The target is a DUF7683 domain-containing protein from Pseudomonas.

Target sequence: MTVFRAGKAPLKFEIHGAPTNSDDAVFETKLPTLTTEMLMPIMDWQSEADAVHSYLLTQEQASAIERLTAIPLPKDLELYISCHC

Starting nanobody, numbered sequentially along the chain: QVQLVESGGGLVQAGGSLRLSCAASRRAPGVNNVAWFRQAPGKEREFVAKIRLSSGYTTYGDSVKGRFTISRDKGKNTVYLQMDSLKPEDTAVYYCAARHFISSSTSAESFSYWGQGTQVTVSS

All structures and outcomes here are computational predictions, judged at the binding interface rather than measured.

## Round 1: positions 30 and 100

G30->M + H100->Y is expected to leave affinity about where it was, so the starting design remains the reference. The mutations enlarge side chains in the binder's CDR1 and CDR3, but neither design docks reliably enough to compare contacts.

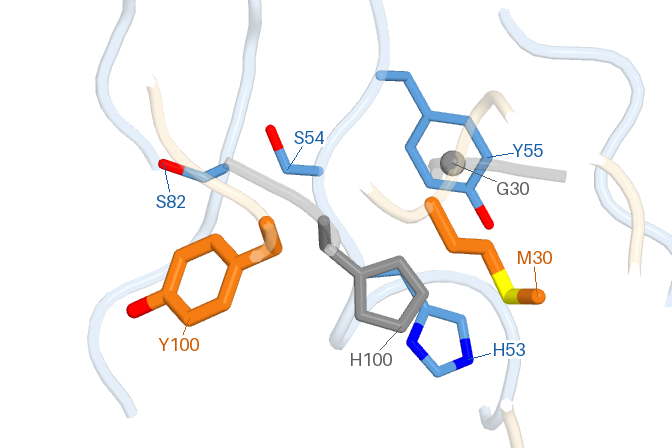
G30->M + H100->Y near target H53, S54, Y55 and S82, with old side chains gray, new ones orange and target residues blue. Only one of the repeated predictions is pictured each time, with dashes for its possible hydrogen bonds; the text counts only contacts that most of the models share.

## Round 2: positions 29 and 57

With P29->I + Y57->S, the nanobody is predicted to bind more weakly. CDR1 loses a rigid proline and CDR2 an aromatic ring, but the binding mode is uncertain before and after, so contacts cannot explain the result.

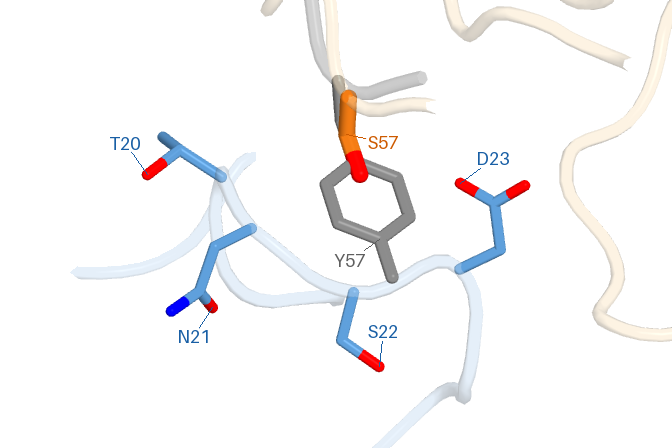
Y57->S beside target T20, N21, S22 and D23.

## Round 3: positions 33 and 57

N33->K + Y57->S is expected to reduce affinity. The same CDR2 serine now comes with a positive charge in CDR1, again without dependable docking. The shared mutation is a suspect, though neither round isolates it.

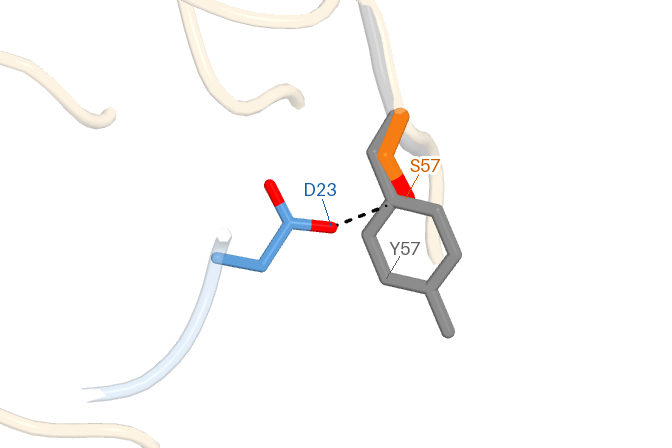
Y57->S near target D23, with the old binder laid onto the new pose.

## Round 4: positions 29 and 104

Weaker binding is predicted for P29->W + S104->H. Bulkier side chains enter CDR1 and CDR3 without settling the nanobody on the target, and their separate effects are unknown.

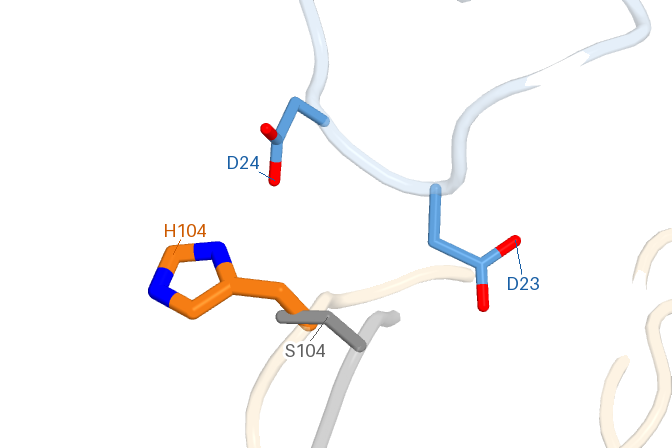
S104->H beside target D23 and D24.

## Round 5: position 54

S54->R in the binder is expected to reduce affinity. A small CDR2 hydroxyl gives way to a long, charged side chain. The position may have little room, although there are no trustworthy contacts to confirm this.

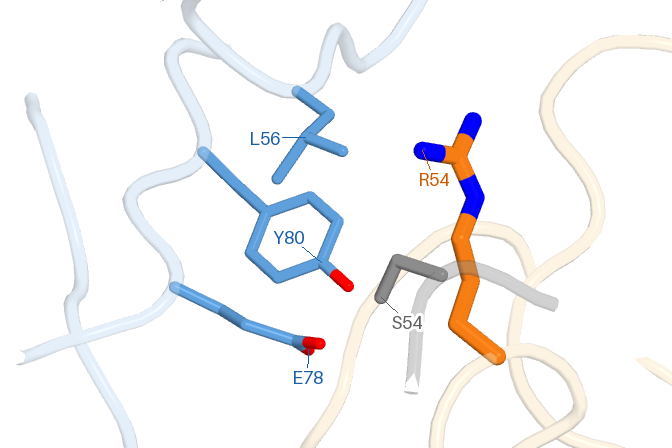
Binder S54->R near target L56, E78 and Y80.

## Round 6: positions 57 and 104

The Y57->H + S104->N variant is predicted to bind more weakly. It puts a smaller, more polar ring in CDR2 and an amide in CDR3. Its placement is still unresolved, leaving the cause open.

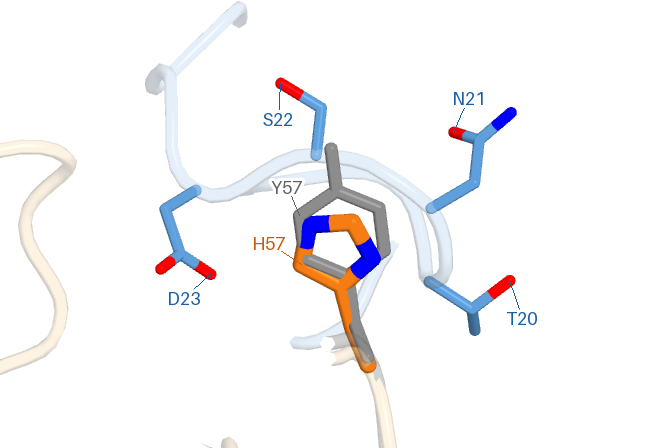
Y57->H alongside target T20 to D23.

## Round 7: positions 33 and 55

N33->Q + S55->R is expected to enhance affinity, and this design becomes the reference. The nanobody now has a well-defined binding mode. Its Q33, in CDR1, hydrogen-bonds to target D23, while R55, in CDR2, lies against target T20 and E78 and forms a salt bridge with the latter.

Glutamine's extra reach and arginine's positive charge both plausibly suit this acidic surface. Because they arrive together, neither can take the credit alone.

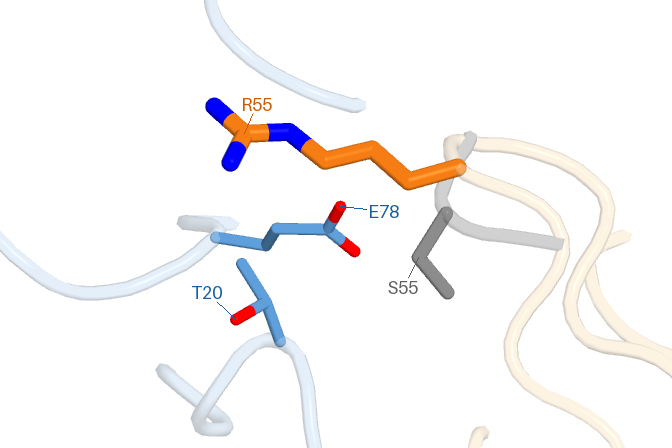
S55->R with target T20 and E78.

## Round 8: positions 52 and 54

R52->G + S54->E is predicted to weaken binding. In the reference CDR2, R52 forms salt bridges with target D23 and E78 and hydrogen-bonds to the backbone of target P19 and S22. Binder S54 hydrogen-bonds to target E78 and Y80.

The variant no longer docks reliably. Removing a positive charge and adding a negative one probably both work against a site lined with carboxylates.

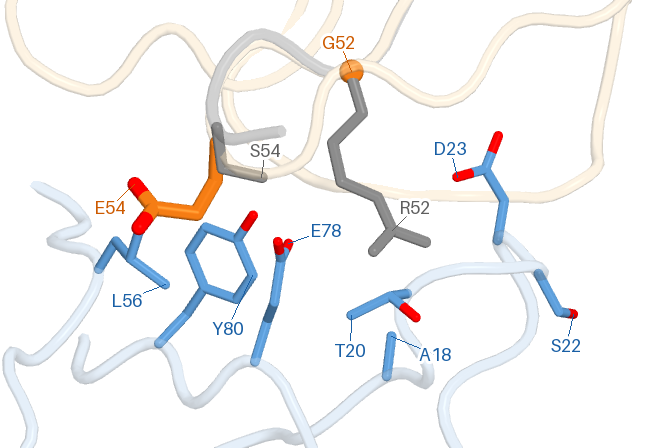
R52->G + S54->E laid onto the earlier design's pose, near target residues including D23, E78 and Y80.

## Round 9: position 102

Lower affinity is expected from I102->L. Either side chain at this CDR3 position rests against target D23 and Y80, but the variant loses a contact between binder P29 and target H53. Isoleucine branches closer to the backbone and may hold the loop in a better shape, though the local contacts do not distinguish the two.

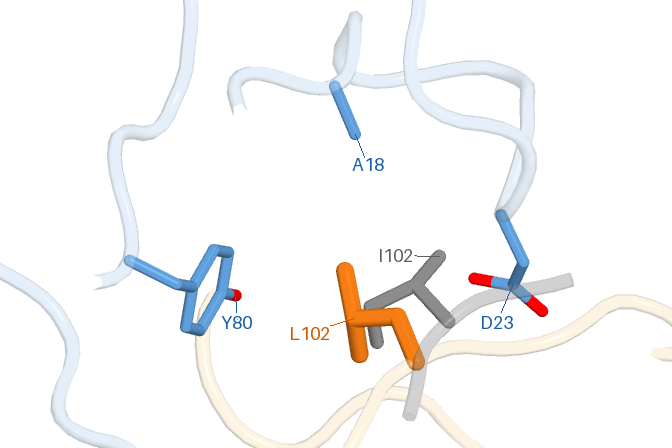
I102->L among target A18, D23 and Y80.

## Round 10: positions 32 and 104

N32->A + S104->I is predicted to bind far more weakly. Binder N32 in CDR1 hydrogen-bonds to target S54 and sits against target Y80, while S104 in CDR3 touches target D23 and hydrogen-bonds to target D24. Neither nonpolar replacement can make side-chain hydrogen bonds, which may be why the variant has no clear placement.

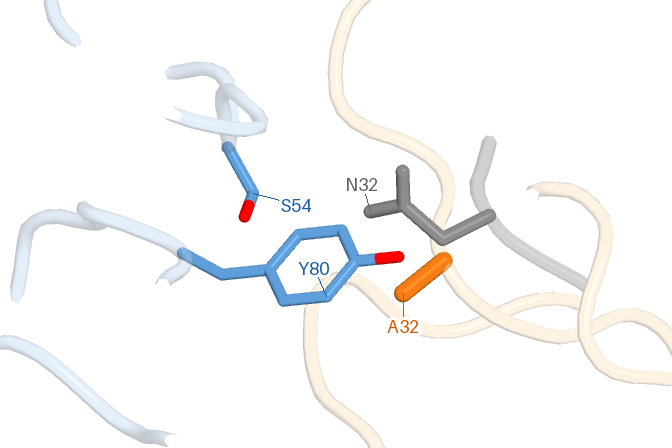
N32->A next to target S54 and Y80.

## Round 11: positions 59 and 105

Tighter binding is predicted for T59->V + S105->T, and both mutations join the reference. Binder position 59 in CDR2 only grazes target D23 before and after, and position 105 in CDR3 makes no lasting contact in either form.

Elsewhere, binder H100 gains a hydrogen bond to target H53. Three interactions disappear: binder P29 against target H53, binder N32's hydrogen bond to target S54, and binder R55's packing against target E78. These shifts do not readily explain the gain, which may come indirectly from loop shape.

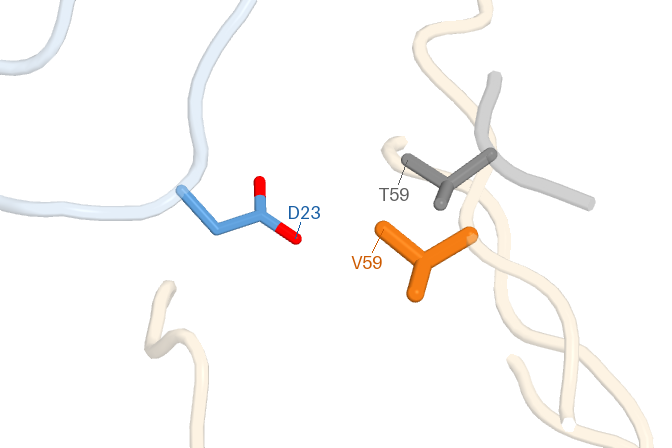
T59->V near target D23.

## Round 12: position 57

Y57->T is expected to reduce affinity sharply. The CDR2 tyrosine lies across target N21, S22 and D23 and hydrogen-bonds to the N21 backbone. With threonine, docking becomes uncertain. This isolated change suggests that a short side chain cannot cover the target loop, even if it keeps a hydroxyl.

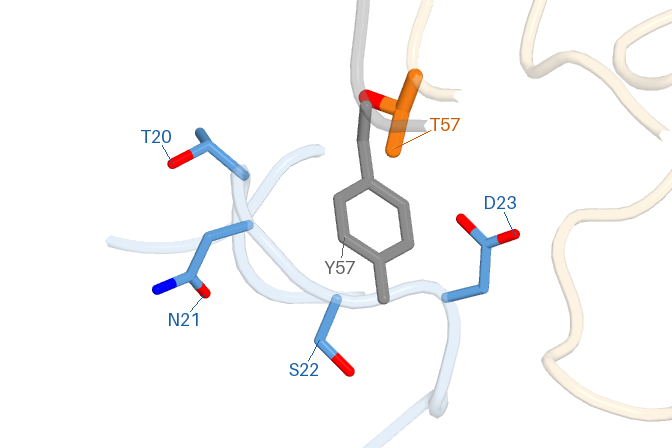
Y57->T beside the target loop from T20 to D23.

## Round 13: positions 57 and 100

With Y57->R + H100->Y, binding is predicted to be weaker. Binder R57 keeps the backbone hydrogen bond to target N21 and the packing against N21 and S22, and trades packing against D23 for a salt bridge. In CDR3, Y100 leans on target S54, giving up histidine's hydrogen bond and packing with target H53. Binder R52 also gains a hydrogen bond to the backbone of target A18.

The added polar contacts evidently do not compensate. The cost could lie in losing the flat ring at 57, adding bulk at 100, or both.

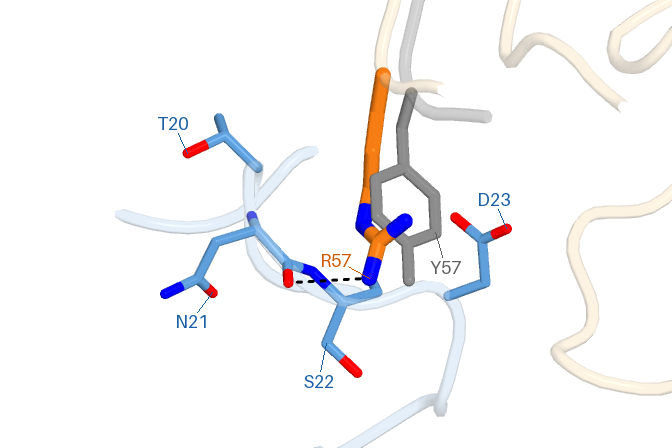
Y57->R with target T20, N21, S22 and D23.

## Round 14: position 101

F101->L leaves predicted affinity essentially unchanged and is not carried forward. The CDR3 phenylalanine only brushes target S54, and leucine has no persistent partner, so this side chain seems to contribute little.

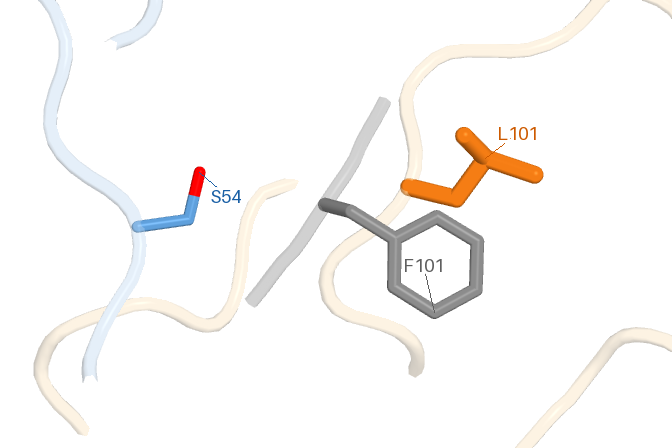
F101->L near target S54.

## Round 15: position 52

Much weaker binding is predicted for R52->Y. The binder loses the arginine that pairs with target D23 and E78 and bonds to the backbone of target P19 and S22, and no dependable binding mode remains. A neutral, rigid ring probably cannot replace a charged group that donates several hydrogen bonds at once.

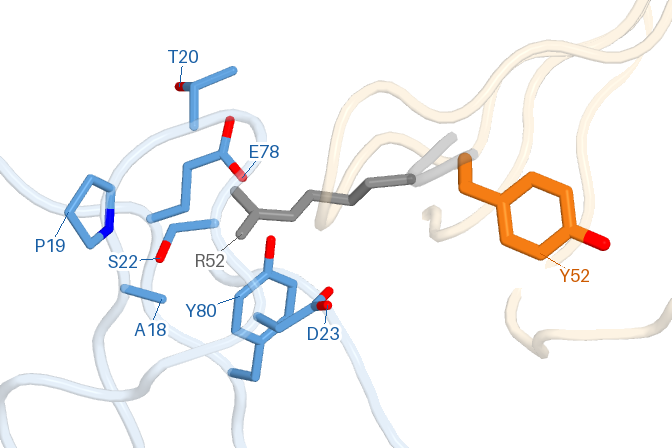
R52->Y among target residues including P19, S22, D23 and E78.

## Round 16: position 100

H100->G is expected to enhance affinity greatly, making this the new reference. Histidine's hydrogen bond and packing with target H53 are gone, and glycine only skims target S54. Further along CDR3, however, binder S104 gains a backbone-to-backbone hydrogen bond with target D23.

Glycine's small size and flexibility may let the loop settle more comfortably against the target. A side chain can make sensible contacts and still cost more than it contributes.

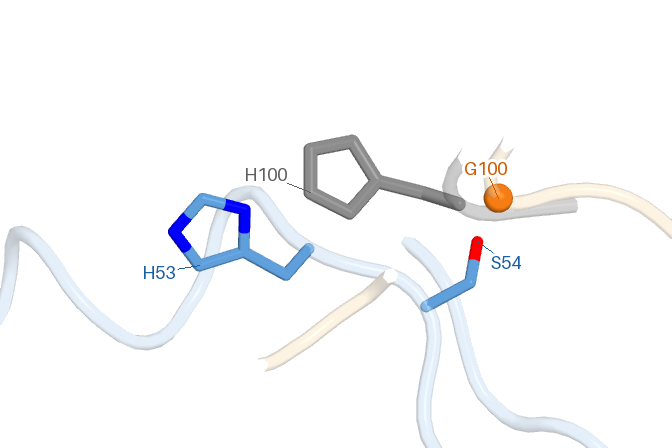
H100->G beside target H53 and S54.

## Round 17: position 32

The N32->S variant is predicted to bind far more weakly. In the current reference, this CDR1 asparagine hydrogen-bonds to the backbone of target S54 and rests against target Y80. Serine keeps the Y80 contact but loses the bond, probably because it is too short. A new backbone hydrogen bond from binder G100 to target S54 does not make up the difference.

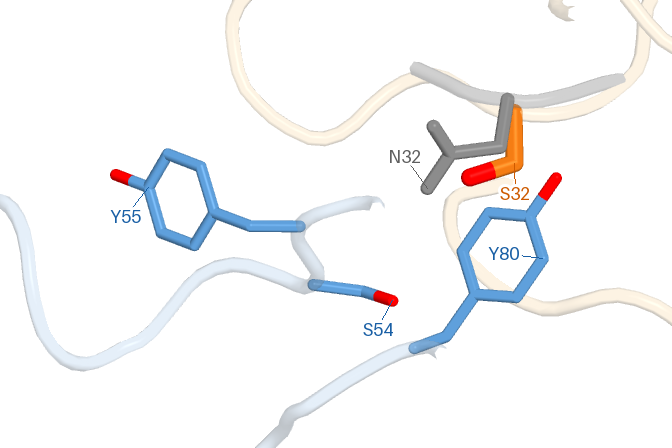
N32->S near target S54, Y55 and Y80.

## Round 18: position 52

A large drop in affinity is expected from R52->M. In the reference, the arginine bonds to the backbone of target P19, T20 and S22, lies against T20, and forms salt bridges with D23 and E78. Methionine is also long and flexible, yet the variant cannot be placed reliably. Charge and hydrogen bonding therefore appear to matter more than length.

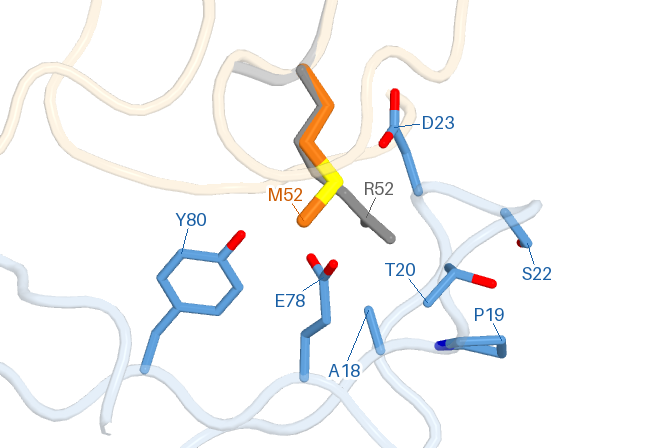
R52->M laid onto the earlier design's pose, near target residues including P19, T20, S22, D23 and E78.

## The final design

The best design overall carries N33->Q + S55->R + T59->V + H100->G + S105->T and is predicted to bind far more tightly than the start, with a well-defined interface.

Final sequence: QVQLVESGGGLVQAGGSLRLSCAASRRAPGVNQVAWFRQAPGKEREFVAKIRLSRGYTVYGDSVKGRFTISRDKGKNTVYLQMDSLKPEDTAVYYCAARGFISSTTSAESFSYWGQGTQVTVSS

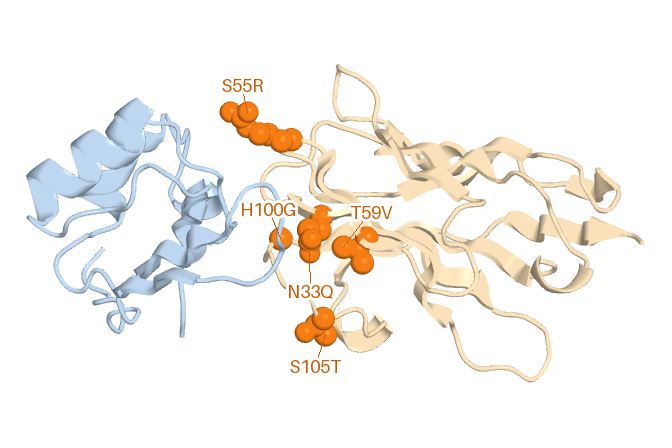
The final complex, with the target pale blue, the binder pale orange and side chains that differ from the start as orange spheres.

## What this target wants

The predictions favor a binder that meets target D23 and E78 with positive charge and hydrogen-bond donors. Binder R52 is central, reaching both acids and the nearby loop backbone. Around it, binder K50 and Q33 engage target D23, while binder R55 and the small S54 engage target E78.

They also favor tyrosine at binder position 57 to cover target N21 to D23, asparagine at 32 to reach the backbone of target S54, and isoleucine at 102 against target D23 and Y80. CDR3 fares best with glycine at 100, alongside a serine at 104 that bonds to target D23 and D24.

The changes to avoid are neutral residues at binder position 52, shorter side chains at 32 or 57, and leucine at 102. Bulk at 100 also looks unfavorable, as, less certainly, do charged residues at 54 and larger ones at 104.